# Changing a nanobody against a Flavobacteriales carrier domain-containing protein

The target is a carrier domain-containing protein from Flavobacteriales: MENQEEVYEKVYGIIADIAECDVKDLSPDTDLSNEMGVTSLMGLEVLVELERNFEVSLDEEILIKMTTPKDIVAILNEELAN

The starting nanobody, numbered sequentially along its chain, is: QVQLQESGGGLVAAGGSLRLSCAASGNSFSNYRMGWYRQAPGKERELVASISVIDFTDYADSVKGRFTISRDNAKNTVYLAMASLKPEDTAVYYCAAVNVVLSYRRGSSLGEYDYWGQGTQVTVSS

Co-folded model of the target and the binder:
């Protein structure tokens, strides 16, 4: 499994770029849609960048499970374990 | 873009302490992973300490327990507190930075830094 701090840092970077926010505004429990304004389109953009940066394949139906950075990291950890 | 300027180096007796500062100018300092590197004469530059955007720290084994990296986002500054200094710590110390919001586009790893200061000399006498 990847270093968890590195995984979080990369996830935060992707979210911050797409949502046009600062990394300091993110925490593991931040509700991305309600607190950061992440739309369905932005969520798809995040998913695409996660696939590219972590070299994983993610089904689009995972979008509904990507509520917080912690949820995203959990999904990534499961995919990277395989 | 960020520009980095180190300060606080100098001559100190073995067992002494110094605090290095690295002032950053430019936008979005809080989005930068910061690091301190050092290079002694005839040696390769080595990572001394790093601090992530989520304040996770990492240290070279040779400095653990003696050096502390910290950051102050309000002052756009990163610090290296050095205690129990040894002659082996003599080197030029460099501040380094990478923008984590942009670095994912290159697949950057933890050890890849885009911006560097000019360095500050630390000399520890025996």
């Amino acid at each position: 499994m990847e270093n968890q701090e590195e995984v979080y840092e990369k996830v935060y970077g992707i979210i911050a770029d797409i949502a046009e926010c600062d990394v300091k505004d993110l925490s593991p429990d931040t509700d991305l849609s309600n607190e950061m304004g992440v739309t369905s389109l932005m969520g798809l953009e995040v998913l695409v960048e996660l696939e590219r940066n972590f070299e994983v394949s993610l089904d689009e139906e995972i979008l509904i499970k990507m509520t917080t950075p912690k949820d995203i990291v959990a999904i990534l950890n499961e995919e990277l374990a395989n | 873009q960020v520009q980095l300027q180190e300060s606080g180096g100098g001559l100190v007796a073995a067992g002494g302490s110094l605090r290095l500062s690295c002032a950053a100018s430019g936008n979005s300092f809080s989005n930068y992973r910061m690091g301190w590197y050092r290079q002694a004469p005839g040696k390769e530059r080595e990572l001394v300490a790093s601090i992530s955007v989520i304040d996770f720290t990492d240290y070279a084994d040779s400095v653990k327990g003696r050096f502390t990296i910290s950051r102050d986002n309000a002052k756009n500054t990163v610090y290296l507190a050095m205690a129990s200094l040894k002659p082996e710590d003599t080197a030029v110390y460099y501040c380094a930075a990478v923008n984590v919001v942009l670095s994912y586009r290159r697949g950057s790893s933890l050890g890849e830094y885009d911006y560097w200061g000019q360095g500050t000399q630390v000399t520890v006498s025996s």

Every structure and binding outcome here is computed, and none has been measured.

## F56→P

What happens when proline replaces F56 in the binder's CDR2?

The variant is a predicted loss. Neither it nor the starting design can be placed reliably on the target, so contacts cannot explain the difference. The starting design remains the parent, the best design so far and the base for the next change.

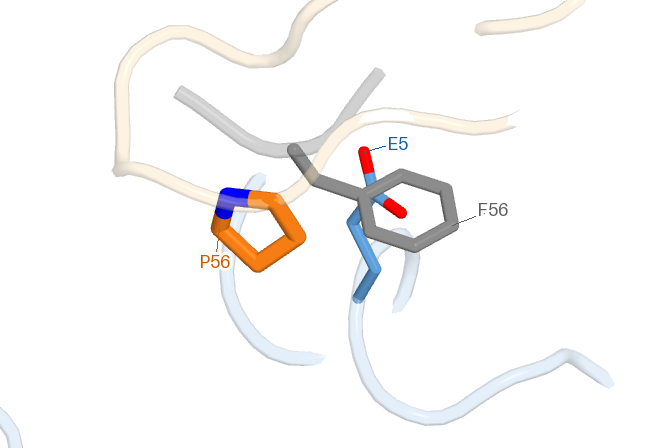
F56→P near target E5, with the old side chain gray, the new one orange and target residues blue. Here and below, any dashes link polar atoms that lie close in one sampled model; only those that persist from model to model count as bonds in the text.

## N31→K/L110→I

How does the binder fare with lysine in CDR1 and isoleucine in CDR3?

A loss is predicted. Lysine adds positive charge, which might seem suited to an acidic target, while isoleucine moves a branch closer to the backbone. The binding position remains uncertain, and neither change can be blamed individually.

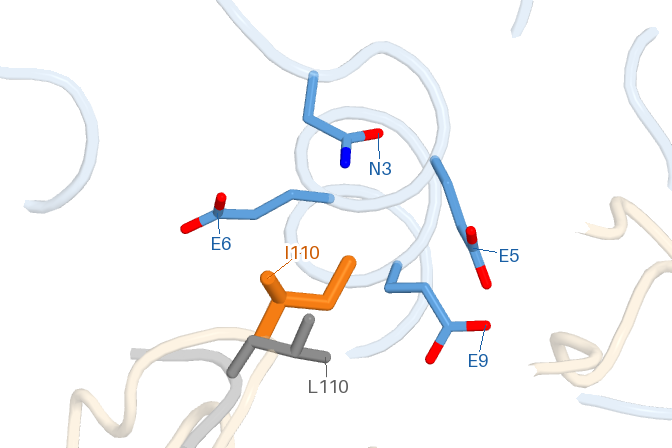
L110→I beside target N3, E5, E6 and E9.

## F56→L

Can leucine stand in for the CDR2 phenylalanine?

This too is a predicted loss. Leucine keeps the position hydrophobic while giving up the aromatic ring, but without a dependable model of either complex, the cause is unclear. The parent stays.

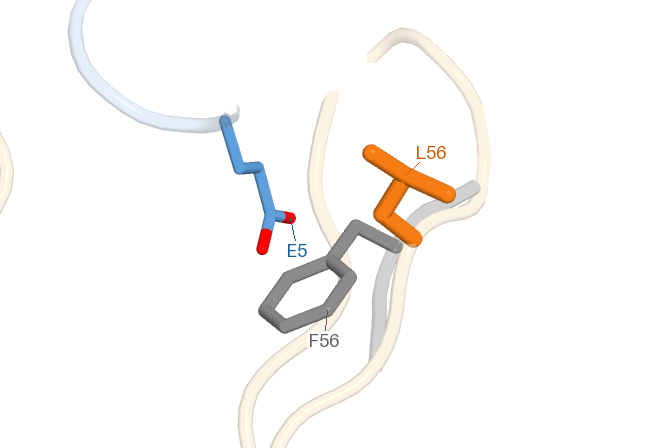
F56→L near target E5.

## I54→M

What does methionine do in place of isoleucine in CDR2?

It brings a predicted gain, and the variant becomes the parent. The binder now has a well-defined position, with its M54 lying against target E5, Y8, E9 and Y12. Longer and more flexible than isoleucine, methionine plausibly fits better along this helix, among the tyrosine rings and the nonpolar stems of the glutamates.

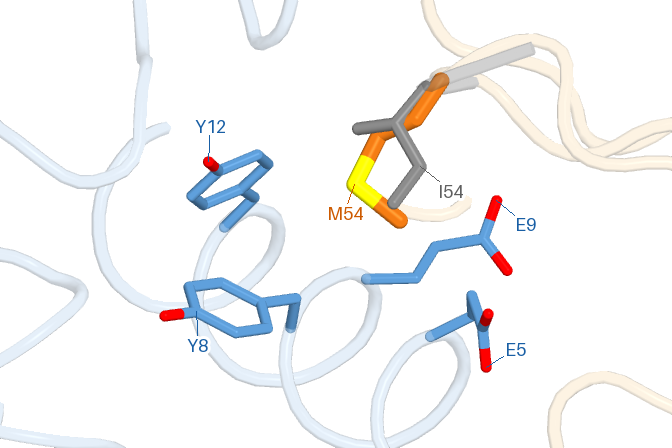
I54→M with target E5, Y8, E9 and Y12.

## N31→K/Y104→N

What follows from pairing lysine in CDR1 with asparagine in CDR3?

The predicted loss is large. In the parent, binder N31 hydrogen-bonds to the backbone of target V23. Binder Y104 rests against target G13, I14, D17, E49 and N53 and hydrogen-bonds to D17. The variant has no reliable placement. Asparagine probably cannot cover the ring's surface, though the lysine may also contribute.

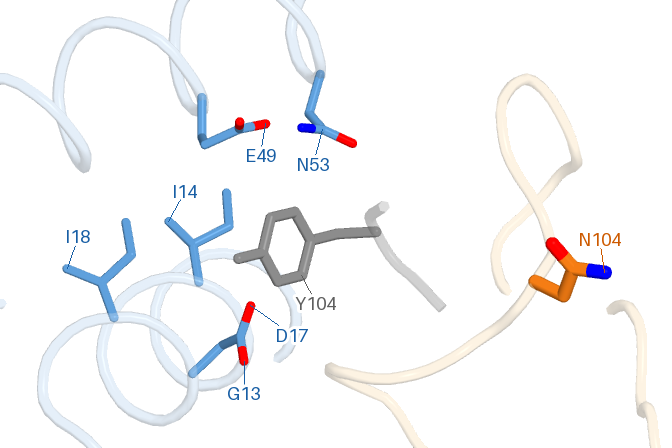
Y104→N laid onto the parent's pose, with target G13, I14, D17, I18, E49 and N53.

## R33→K/F56→Y

Are two conservative changes, in CDR1 and CDR2, tolerated together?

They give a predicted loss. The parent's R33 forms a salt bridge with target E9, and its F56 touches target E5, whereas the variant's position is uncertain. Lysine keeps the charge but may lack the reach and hydrogen-bonding geometry of arginine. This pair alone cannot separate that effect from the tyrosine's.

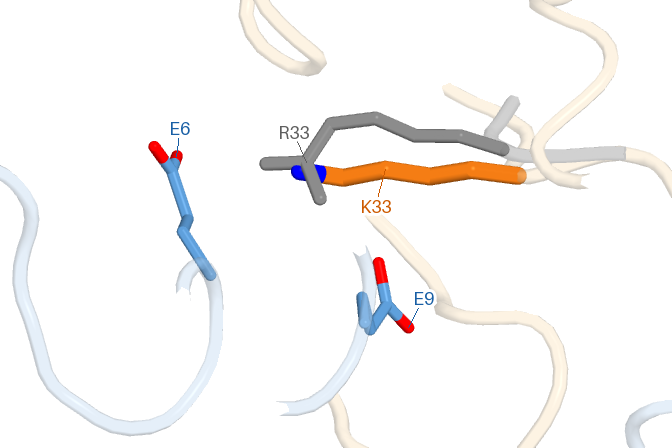
R33→K near target E6 and E9.

## V101→K/L110→F

What comes of placing lysine and phenylalanine in CDR3?

A large gain is predicted, making this the new parent. Binder K101 keeps valine's contacts with target A16 and D17, reaches V23, and hydrogen-bonds to the backbone of C21. Binder F110 touches target E6 as well as the E9 that leucine met, and binder S30 now meets target K24. Lysine's long stem and charged tip seem suited to this acidic helix end, but the credit belongs to the pair.

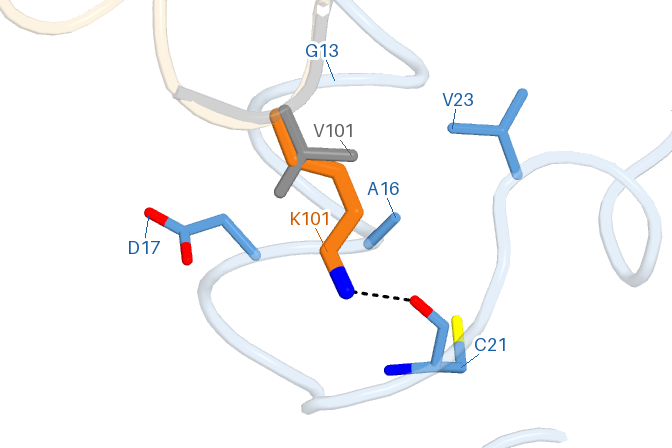
V101→K with target G13, A16, D17, C21 and V23.

## L102→K/F110→D

How does CDR3 respond when two hydrophobic residues become charged?

The result is a further predicted gain, and both changes carry forward. Binder position 102 makes no lasting contact before or after. D110 gives up phenylalanine's contacts with target E6 and E9, and binder K101 no longer touches target V23. The contacts do not explain the gain, but they suggest that the ring at 110 is dispensable.

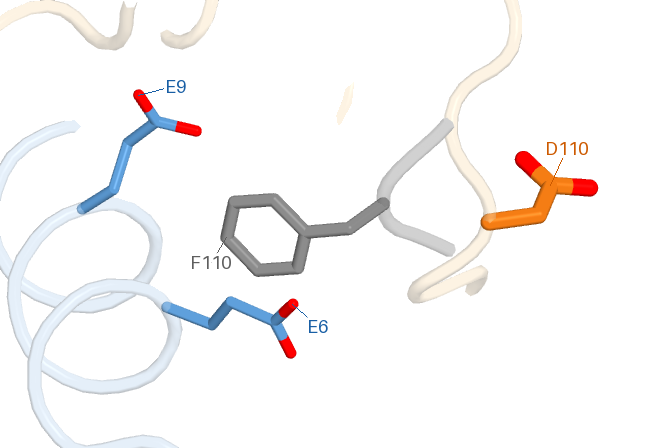
F110→D near target E6 and E9.

## M54→I/K101→V

What if binder positions 54 and 101 return to their starting residues?

Reverting them causes a large predicted loss. I54 still meets target E5 and Y12 but misses Y8 and E9. V101 still touches target A16 and D17 but cannot donate the hydrogen bond to C21. Binder S30 also loses its hydrogen bond to target D22. The longer side chains appear useful, although their shares cannot be separated here.

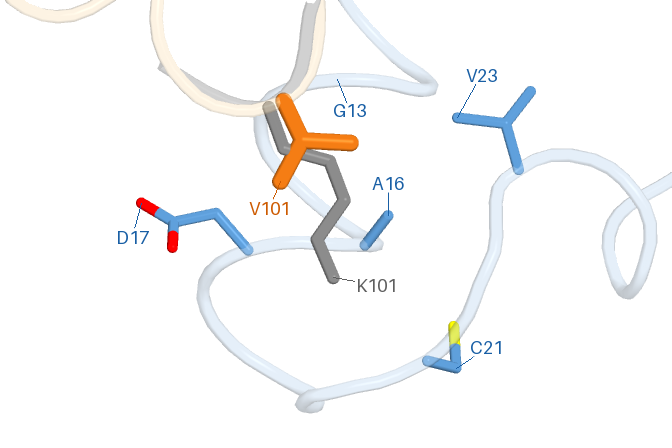
K101→V with target G13, A16, D17, C21 and V23.

## K101→A/Y104→W

Does CDR3 accept a smaller residue at 101 with a larger ring at 104?

The prediction is a large loss, with no dependable binding position. Alanine removes the lysine that reaches target C21. The parent's Y104 lies against target G13, I14, D17 and E49, hydrogen-bonding to D17 and, through the backbone, to R52. Tryptophan lacks the hydroxyl and may be too bulky, but either change could be responsible.

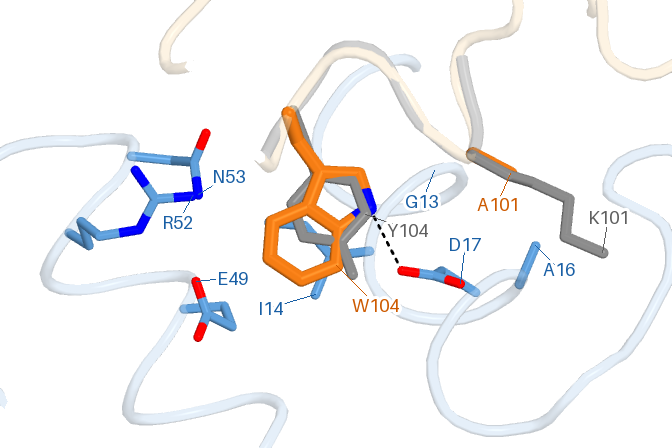
K101→A/Y104→W with target G13, I14, A16, D17, E49, R52 and N53.

## S30→N

What is the effect of exchanging one small polar residue for another in CDR1?

Predicted binding is essentially unchanged, and the parent is kept. Binder S30 hydrogen-bonds to target D22 and contacts K24, while asparagine only grazes them. These peripheral contacts evidently add little.

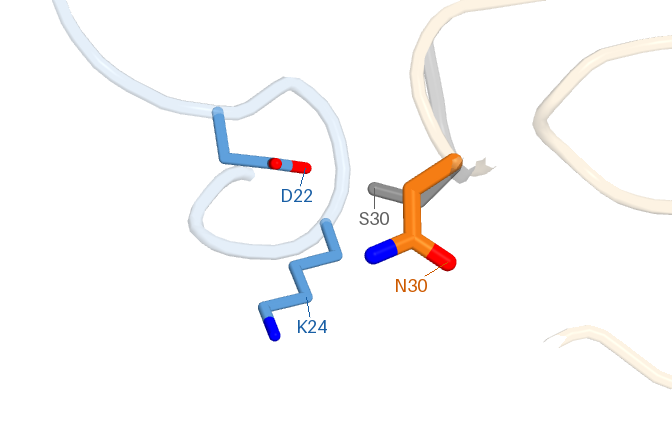
S30→N with target D22 and K24.

## R33→I/S52→P

How do isoleucine in CDR1 and proline in CDR2 affect the binder?

Together they produce a large predicted loss, and the complex becomes uncertain. Isoleucine cannot replace the salt bridge from binder R33 to target E9. Binder S52 only brushes E9, but proline could distort the loop that carries M54. Both explanations are plausible.

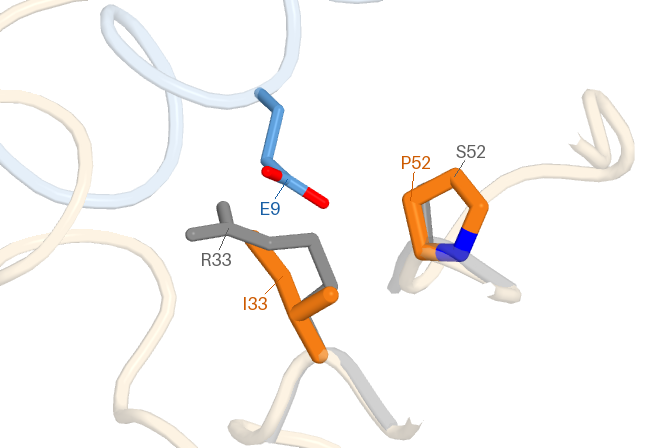
R33→I/S52→P laid onto the parent's pose, with target E9.

## Y104→S

Can serine take the place of the CDR3 tyrosine?

On its own, this change gives a large predicted loss. Binder S104 keeps none of tyrosine's contacts consistently, and binder R33 loses its close packing against target E9. A hydroxyl on so short a side chain apparently cannot substitute for a ring that covers target G13 and I14 while reaching D17.

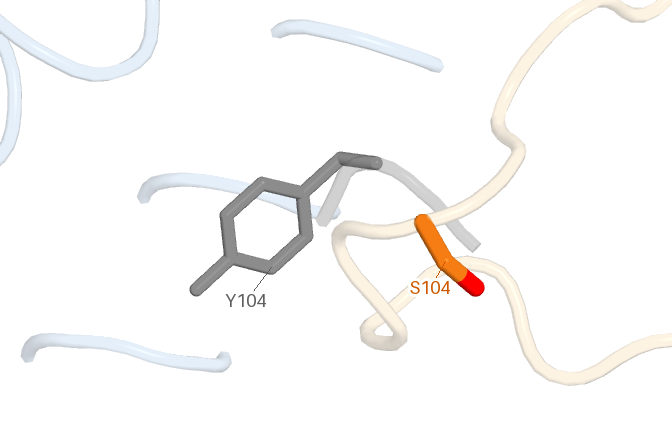
Y104→S, with the parent binder laid onto the variant's pose and no target residue drawn.

## Y104→P

What about proline at the same position?

Again, a large loss is predicted. Binder P104 merely skims target N53, giving up tyrosine's packing and hydrogen bonds, and neighboring R105 loses its salt bridge to target D17. Proline's small ring offers little surface and may also bend the loop unfavorably.

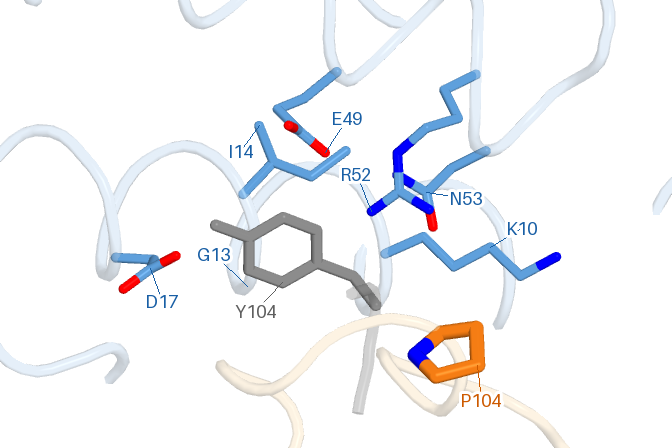
Y104→P with target K10, G13, I14, D17, E49, R52 and N53.

## N31→R/F56→L

What results from arginine in CDR1 combined with leucine in CDR2?

The variant shows a large predicted loss. The parent's N31 hydrogen-bonds to the backbone of target V23 and its F56 touches target E5, but the variant cannot be placed with confidence. Arginine may be too long for asparagine's spot. Leucine was also unfavorable alone in the starting design, so either could be the cause.

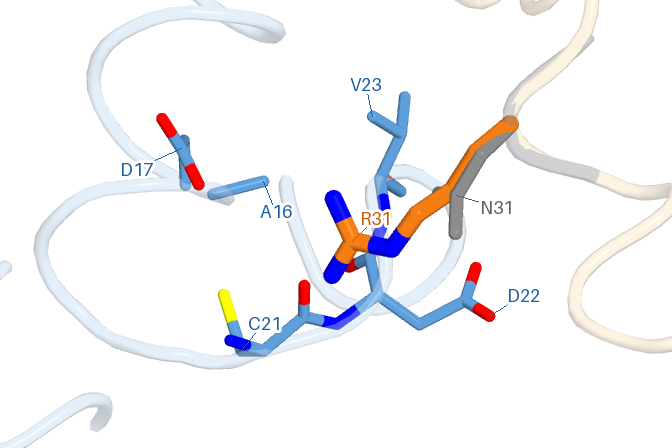
N31→R laid onto the parent's pose, with target A16, D17, C21, D22 and V23.

## Y104→H/R106→S

How does CDR3 fare with histidine at 104 and serine at 106?

This pair is a large predicted loss. Binder H104 keeps most of tyrosine's contacts and adds hydrogen bonds to target E49 and, through the backbone, N53, but it leaves G13. Binder position 106 only grazes target R52 with either residue. The smaller ring or the missing positive charge may outweigh the added bonds.

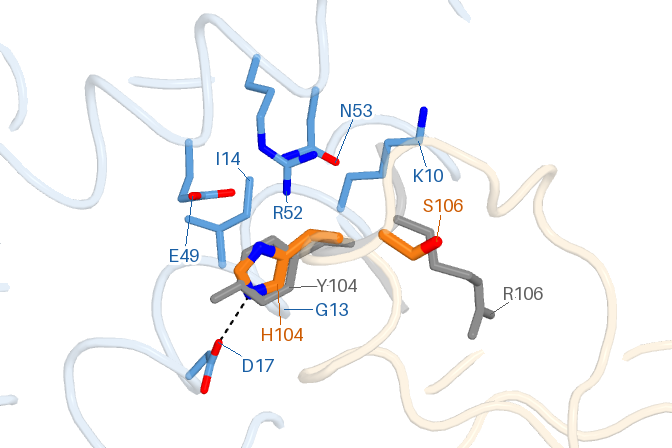
Y104→H/R106→S with target K10, G13, I14, D17, E49, R52 and N53.

## S52→V/S108→V

What happens when serines in CDR2 and CDR3 both become valine?

A large predicted loss follows, along with an uncertain binding position. In the parent, binder S52 brushes target E9, and binder S108 makes a backbone hydrogen bond to target K10. Valine could in principle keep a backbone bond, so the contacts leave the cause open. Its branched side chain might crowd either loop.

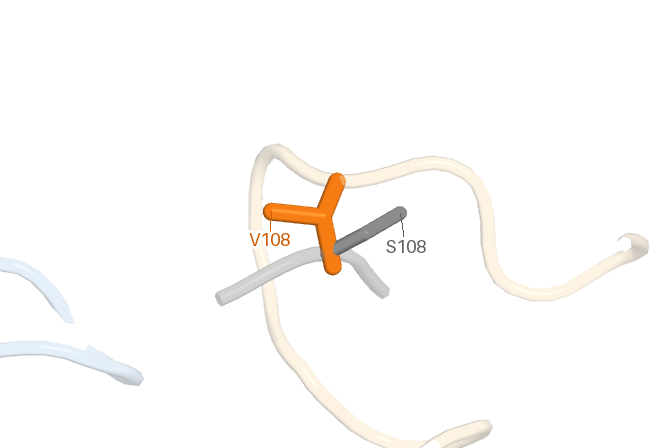
S108→V laid onto the parent's pose, with no target residue drawn.

## F56→Y

What does tyrosine at binder position 56 do by itself?

It makes no appreciable predicted difference, so the parent stays. Either ring lies against target E5, and the hydroxyl adds no new contact. This points toward R33→K as the cause of the earlier R33→K/F56→Y loss, although that variant had a different parent.

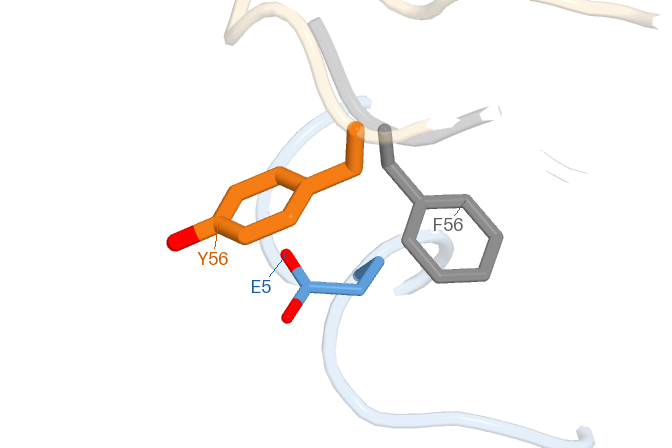
F56→Y with target E5.

## Y104→H/S109→M

How does histidine at 104 perform alongside methionine at 109?

The outcome is a predicted loss. Binder H104 again trades contact with target G13 for hydrogen bonds to E49 and N53. Binder S109 hardly reaches target K10, whereas methionine settles against target E2, K10 and F54. That extra packing may explain why the loss is smaller than with R106→S, though keeping R106 could too.

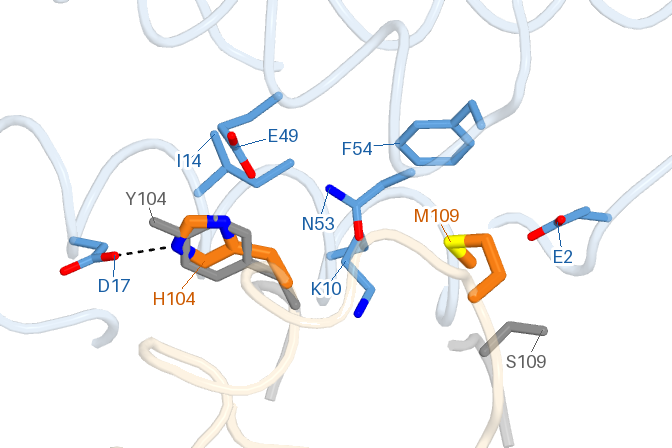
Y104→H/S109→M with target E2, K10, I14, D17, E49, N53 and F54.

## The resulting design

The best design is the parent established by L102→K/F110→D: QVQLQESGGGLVAAGGSLRLSCAASGNSFSNYRMGWYRQAPGKERELVASISVMDFTDYADSVKGRFTISRDNAKNTVYLAMASLKPEDTAVYYCAAVNVKKSYRRGSSDGEYDYWGQGTQVTVSS

It differs from the start by I54→M/V101→K/L102→K/L110→D. The overall predicted gain is large, and the interface is now modelled with confidence.

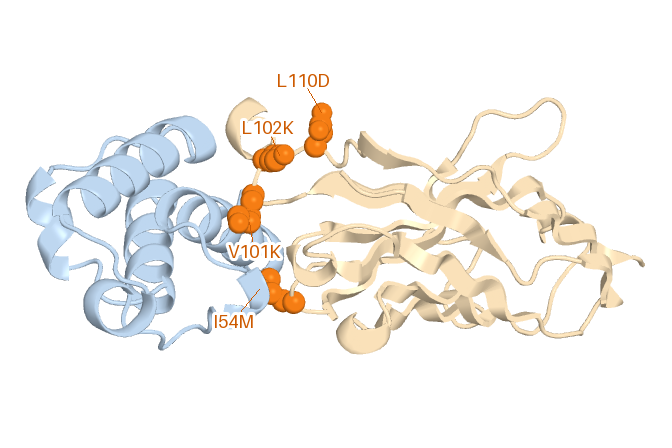
The final complex, with the target pale blue, the binder pale orange and side chains that differ from the start as orange spheres.

## What this target wants from a binder

The predictions favor a binder that covers the target helix from E5 to D17, reaching the following loop and the neighboring helix around E49 and R52. The clearest preferences are binder M54, a flexible nonpolar chain against target Y8 and Y12, and binder Y104, a ring over target G13 and I14 that hydrogen-bonds to D17. Both are supported by single changes.

Positive side chains appear favored where they have a specific partner: binder R33 with target E9, R105 with D17, and K101 with the backbone of C21. The evidence for these comes from paired changes or contacts alone, as does that for binder N31, which bonds to the backbone of target V23. Binder V53 and V100 also lie against target E9, and backbone hydrogen bonds link binder V53, R105 and S108 to target E9, R52 and K10, respectively.

The edges are more forgiving. Binder position 30 accepts serine or asparagine, 56 accepts phenylalanine or tyrosine, and 102 and 110 can be charged without contacting the target.

The predictions disfavor replacing binder Y104, especially with serine or proline, and disfavor proline or leucine at 56. Long basic residues at 31, replacements for R33, short residues at 101, and proline or valine at 52 or valine at 108 appear only in losing pairs, so they call for caution. Extra hydrogen bonds or contacts do not by themselves ensure a predicted gain.